Student: The target is a transglutaminase-like domain-containing protein from Alphaproteobacteria.

Target sequence: MLLLLILVALGGAGRTATAQEVIHVCHGYGCWFRTILHLGPADARRFAAIFASGRRSPAAERAAIAAAVRYFERRVFDVIGVRDEPGSRFGASGERGQMDCIDESTNTRALLLYLAGRGLLRHHTVGAIASRGFLLDGRYFHSTAVIRDAEGTEWAVDSWYAPMGEAPDILPLAEWKAQGYSSRSARQAH

Starting minibinder: VSFFMYNLFMMVKFFFVQKIVDSGEDEEDYKKDTAFNKEAYDFLRENEDDDDADEEFLKIVLKYAQ

Backbone model:
Amino acid sequence: MLLLLILVALGGAGRTATAQEVIHVCHGYGCWFRTILHLGPADARRFAAIFASGRRSPAAERAAIAAAVRYFERRVFDVIGVRDEPGSRFGASGERGQMDCIDESTNTRALLLYLAGRGLLRHHTVGAIASRGFLLDGRYFHSTAVIRDAEGTEWAVDSWYAPMGEAPDILPLAEWKAQGYSSRSARQAH
Amino acid sequence: VSFFMYNLFMMVKFFFVQKIVDSGEDEEDYKKDTAFNKEAYDFLRENEDDDDADEEFLKIVLKYAQ
């Protein structure tokens, strides 16, 4: 009986670490295109190295998430081959490699789920994508990926404002939801 | 295009994209999203300089709420 329980425990632990190798990267505004990014053993080793220094605290893990987003966006460029232009313009919908906030938040959440599935998120869980800017409230729609810490505080992980390959904004979600009434696009690469 | 049309378009796209991701890339959800893109995009382009088209755009959106 005891040997049977040990074998079941060992047999159950090994499978989940190798399951996910693919992210469908959204681009072209509103996930118009979906390009496959294959994350192999070298990518897994890089993410593990990034999160080794993030183990100590929730704040250190958020810094590791920022570094992981930077690395991920370089890998996205490897498979799309086109750099996202700064800002948003309506005429860019359907243009390969151009991204709106829906593309950015969807891709960031896919990365966070990949990291969680590899056991790399010790201090946060992955939440649903959050949004602001509804109908007539005086600001444009914007969305962000979300992580939740052990105290129940939610944090935005928003890579839209930073130029591609640079660190995302990571801040309390309540603070993020209060923004959007003033232009921040001047800080992007145009 | 008004704040209303832009925000409504983005809110609907947000829900379509979440549904596709949550459904594991179901073909019918993808076809529905593609049809919405085509009709909504054509309308927004035709009415780019017209801020009085909110009700007509809402009618387009409601076709895809079923």

All structures here are computed, so every effect on binding is a prediction rather than a measurement.

Are M to N at position 11 and R to F at position 45, together, expected to increase the binder's affinity?

Tutor: No, little change is expected. Binder M11, in the first helix, lies against target F134, L135 and F141. Asparagine keeps F141 and hydrogen bonds to the target's G133 backbone. In the second helix, F45 only grazes target F90, where arginine rested, and binder E25 loses its salt bridge to target R34. Gains and losses may cancel; neither mutation is kept.

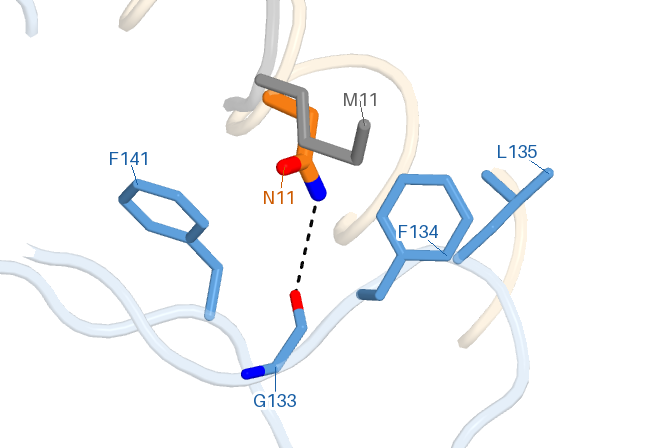
M to N at position 11 beside target G133, F134, L135 and F141, with the old side chain gray, the new one orange and target residues blue. Each close-up shows one of several predicted models, with close polar atoms joined by dashes; only those that persist from model to model count as bonds in the text.

Student: Is E to P at position 25 bad news for binding?

Tutor: No, the prediction is neutral. Proline in this binder loop gives up the salt bridge to target R34, while binder Y41 picks up target Y29. That charge pair seems dispensable, and the starting design stays.

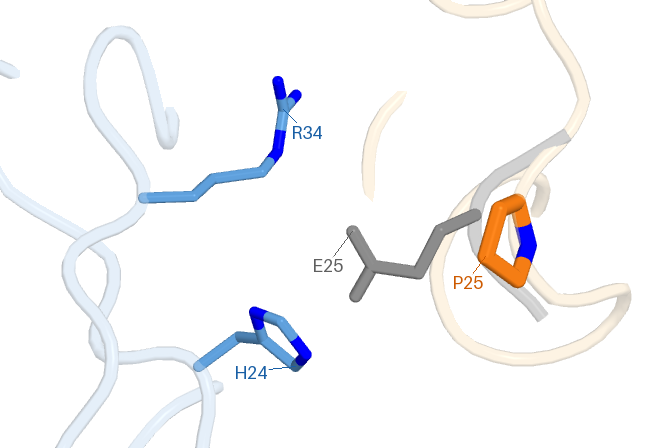
E to P at position 25, with target H24 and R34.

Student: Does N to M at position 37 push affinity up or down?

Tutor: Neither direction, as modelled. This second-helix position keeps target W32 and adds G30. Binder K38 also reaches W32, and binder K13 trades its hydrogen bond to G30 for a salt bridge with target D100 and contact with I102. The rearrangement brings no apparent advantage, so N37 stays.

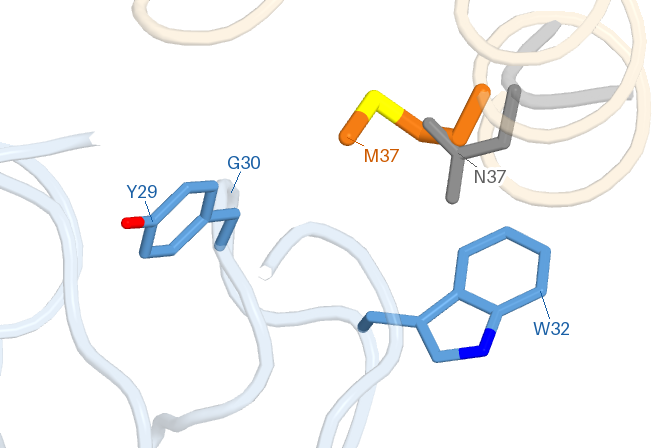
N to M at position 37, with target Y29, G30 and W32.

Student: Should we expect tighter binding from L to K at position 44?

Tutor: No, a decrease is expected. Binder L44, in the second helix, rests against target F90, and with lysine the binder cannot be placed reliably. There are no new contacts to interpret, but a charged group is plausibly a poor substitute for leucine against that hydrophobic ring. Leucine stays.

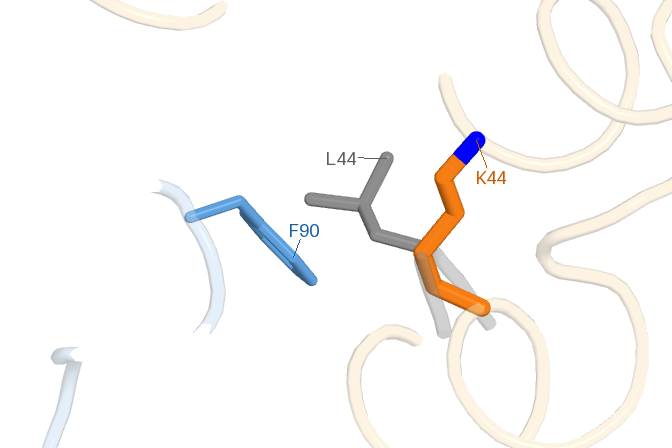
L to K at position 44, laid onto the earlier design's pose beside target F90.

Student: Real talk, does L to V at position 8 hurt binding?

Tutor: No, predicted binding holds level. The smaller valine still meets target L135 from the first helix, which may be enough, although binder N7 loses L135 and binder R45 loses target F90. The mutation is set aside.

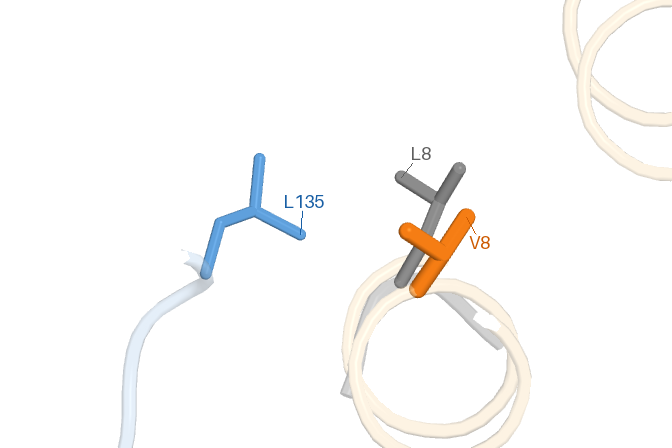
L to V at position 8, with target L135.

Student: Which way does F to T at position 3 move affinity?

Tutor: Neither way, according to the prediction. Early in the first helix, binder F3 covers target G138, R139 and Y140. Threonine reaches only Y140, and binder N7 slips off target L135. The ring's broader coverage seems to add little, but the starting design remains the best design so far.

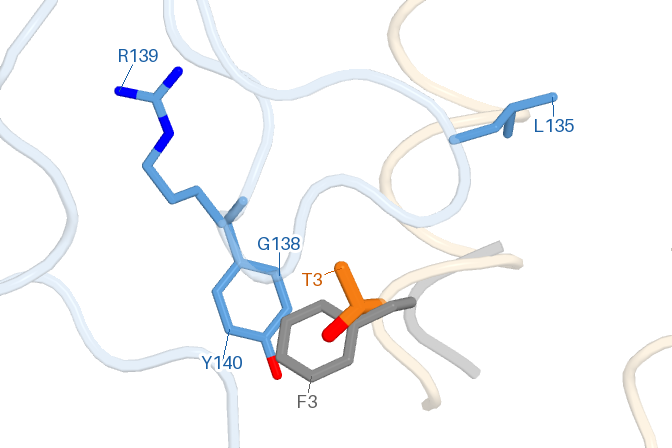
F to T at position 3, with target L135, G138, R139 and Y140.

Student: Is L to W at position 8 expected to raise affinity?

Tutor: No, it is expected to stay about the same. Tryptophan touches target L135 as leucine does, while binder F4 and N7 lose that contact and binder E25 loses target R34. Position 8 appears to accept small and large hydrophobic side chains alike. Leucine remains.

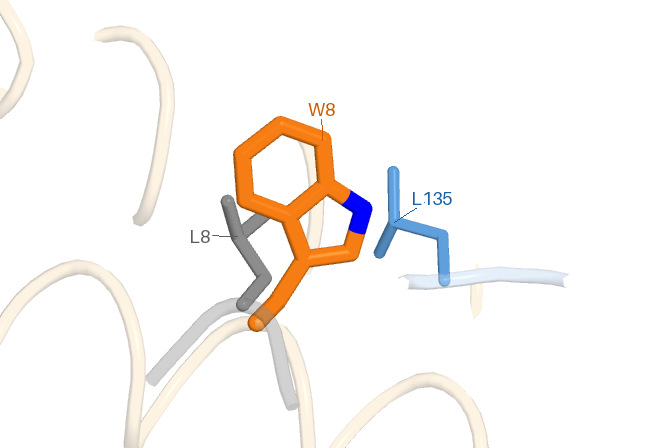
L to W at position 8, with target L135.

Student: Does binding suffer with F to R at position 3?

Tutor: No, good news: predicted binding rises. Arginine keeps the contacts with target G138, R139 and Y140 and adds a hydrogen bond to the D137 backbone. A long chain ending in a donor probably suits this loop, since phenylalanine lacks the donor and threonine the reach. Elsewhere, binder Y30 gains a hydrogen bond to target R34, and binder F14 loses target S143. This becomes the best design so far.

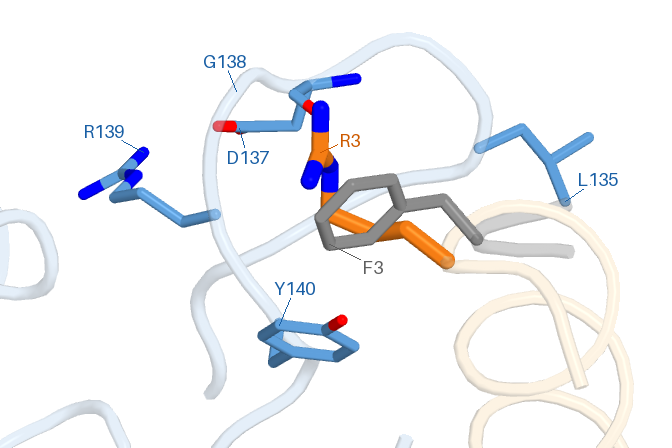
F to R at position 3, with target D137, G138, R139 and Y140.

Student: What is your view of K to Q at position 13: affinity up or down?

Tutor: Down, in the prediction. Binder K13, in the first helix, lies against target G30 and hydrogen bonds to its backbone. The shorter, neutral glutamine only brushes target G30 and I102, and binder E25 and Y30 both lose their bonds to target R34. Giving up these contacts with little in return may explain the drop. Lysine stays.

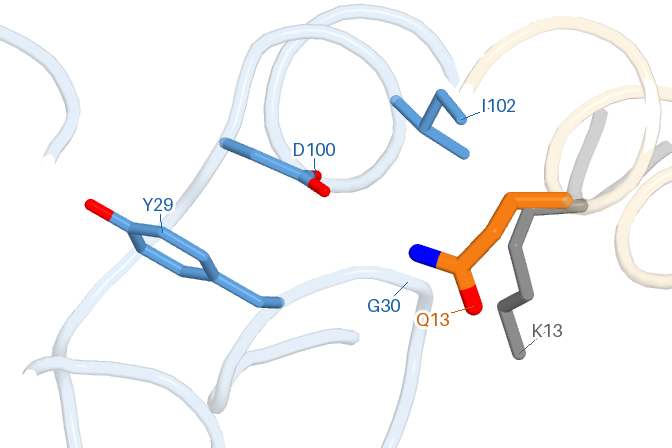
K to Q at position 13, with target Y29, G30, D100 and I102.

Student: Is an increase in affinity expected from V to M at position 1?

Tutor: No, no real change is expected. Valine at the binder's tip has no lasting contact, whereas the longer methionine reaches target F90. That alone seems insufficient, and this design is not adopted.

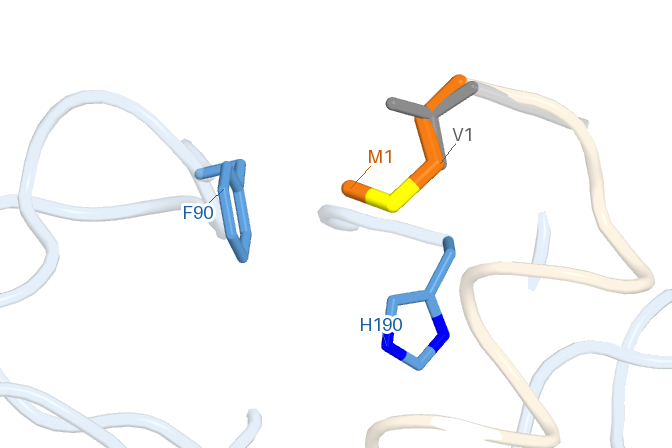
V to M at position 1, with target F90 and H190.

Student: Is it bad news to combine V to M at position 1 with D to Y at position 33?

Tutor: No, modelled binding improves. Binder M1 again meets target F90. In the second helix, where aspartate has no steady partner, Y33 lies against target G30 and hydrogen bonds to its backbone. Binder K13 leaves G30, binder Y30 loses its bond to target R34, and binder F14 regains target S143. Since M1 alone is neutral, tyrosine probably makes the difference, perhaps with its help; glycine leaves the backbone accessible to a ring and hydroxyl. Both mutations carry forward.

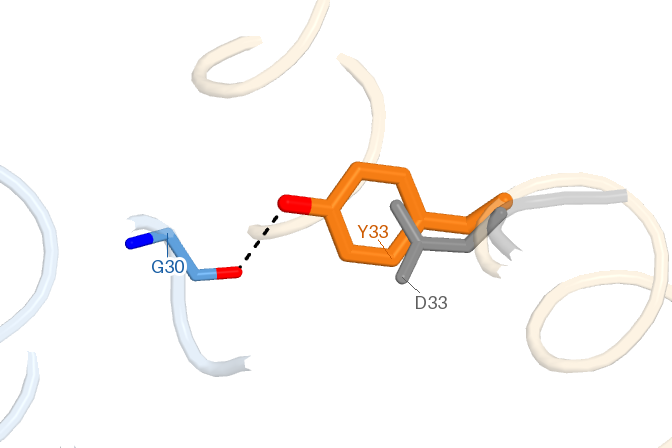
D to Y at position 33, with target G30.

Student: Does K to I at position 13 send affinity higher or lower?

Tutor: Neither, the prediction suggests. In the best design so far, binder K13 forms a salt bridge with target D100; isoleucine leans on target I102 instead. Binder Y6 gains target F90 and F141, and binder N7 gains target G133. However, the binder loses F14's contact with target S143, E25's salt bridge and Y33's hydrogen bond. The new packing may compensate in a way glutamine's does not, though the surrounding design also differs. Lysine is retained.

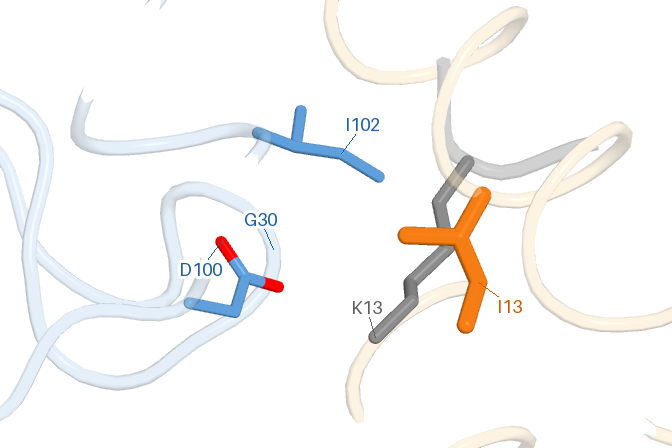
K to I at position 13, with target G30, D100 and I102.

Student: Is K to V at position 38 expected to strengthen binding?

Tutor: No, about the same strength is expected. Lysine in the second helix skims target W32, and valine sits more firmly against it. The contacts don't explain why that brings no gain. Valine is not kept.

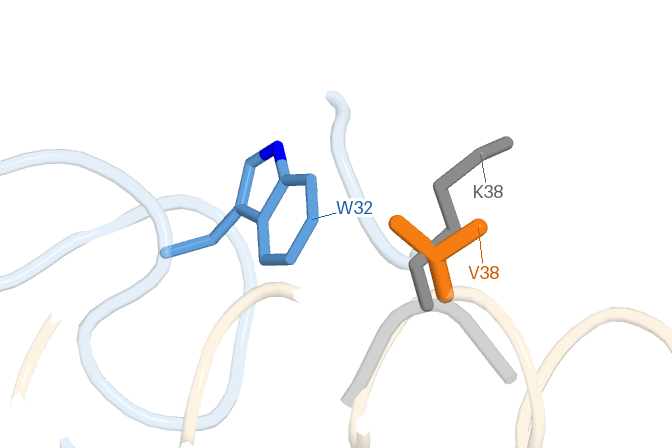
K to V at position 38, with target W32.

Student: Frankly, does N to K at position 7 spell trouble for binding?

Tutor: No, the predicted effect is neutral. From the first helix, binder N7 hydrogen bonds to the backbone of target F134, R139 and F141. Lysine bonds to that of F134, D137 and R139, and swaps aromatic neighbors for target L135. Binder F9, F14 and Y41 gain target F90, S131 and G91 respectively, while binder R3 loses target R139. Either donor seems to satisfy this loop, and asparagine stays.

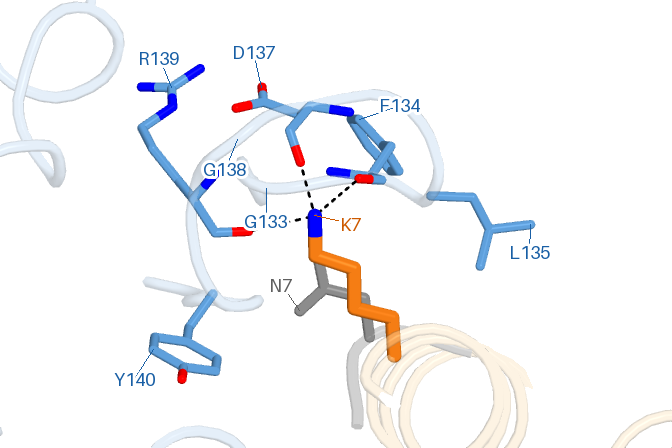
N to K at position 7, with target F134, L135, D137, R139 and Y140.

Student: In your opinion, does T to L at position 34 push affinity up or down?

Tutor: Up, as computed. Threonine in the second helix makes no stable contact, but leucine reaches target W32, probably covering part of its broad ring with hydrophobic surface. Binder K38 also settles against W32, binder F9 meets target F90, and binder Y41 hydrogen bonds to the target's G91 backbone. Leucine joins the best design so far.

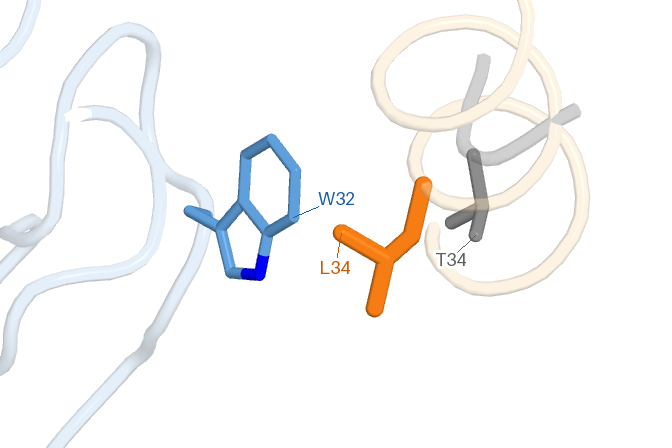
T to L at position 34, with target W32.

Student: Are F to V at position 4 and Y to T at position 6 expected to increase affinity?

Tutor: No, essentially no change is expected. In the first helix, V4 touches target L135 just as phenylalanine does, and T6 keeps tyrosine's contact with target Y140 but loses H190. The rings appear dispensable, at least when replaced together. Neither mutation is kept.

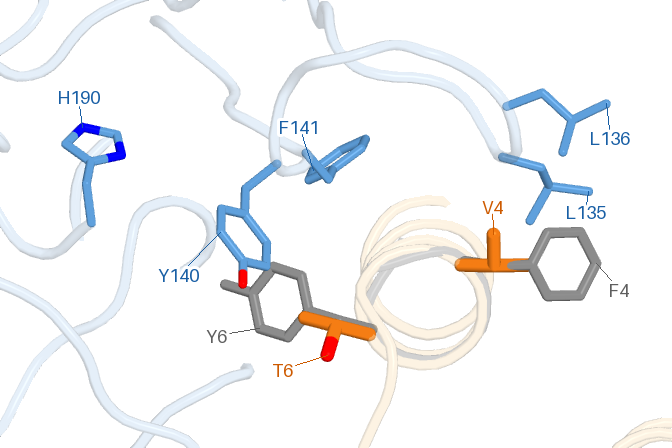
F to V at position 4 and Y to T at position 6, with target L135, Y140 and H190.

Student: Which design is best overall?

Tutor: The one with V to M at position 1, F to R at position 3, D to Y at position 33 and T to L at position 34. It is predicted to be far better than the start, with a confidently modelled interface.

Final sequence: MSRFMYNLFMMVKFFFVQKIVDSGEDEEDYKKYLAFNKEAYDFLRENEDDDDADEEFLKIVLKYAQ

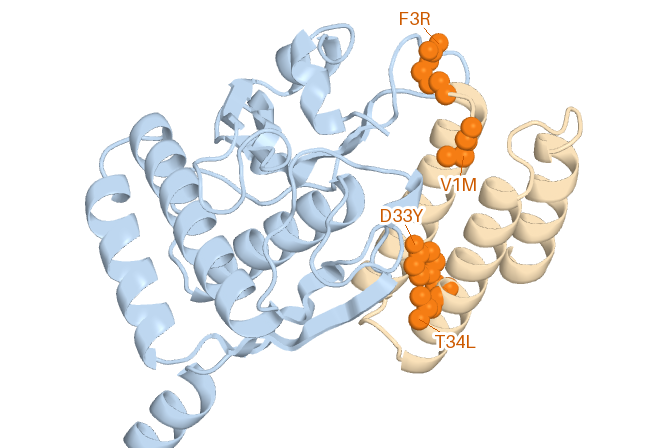
The whole final complex, with the target pale blue, the binder pale orange and side chains that differ from the start as orange spheres.

Student: What does this target want from a binder?

Tutor: The predictions favor hydrophobic coverage combined with hydrogen bonds to the target's loop backbones. On the first helix, that means a long donor such as arginine at position 3 for target D137, and asparagine or lysine at position 7 for the same loop. Binder M10, F14 and V17 cover the patch around target I102, though no mutation tests them.

On the second helix, they favor tyrosine at position 33 against target G30, seen only alongside binder M1, leucine at position 34 against target W32, and leucine at position 44 against target F90. Binder Y41, also untested, spans both of those target rings.

They argue against lysine at position 44, and against glutamine at position 13, where lysine or, in a later design, isoleucine serves. Positions 4, 6 and 8 tolerate smaller side chains, and extra contact at position 1, 37 or 38 does not by itself improve predicted binding.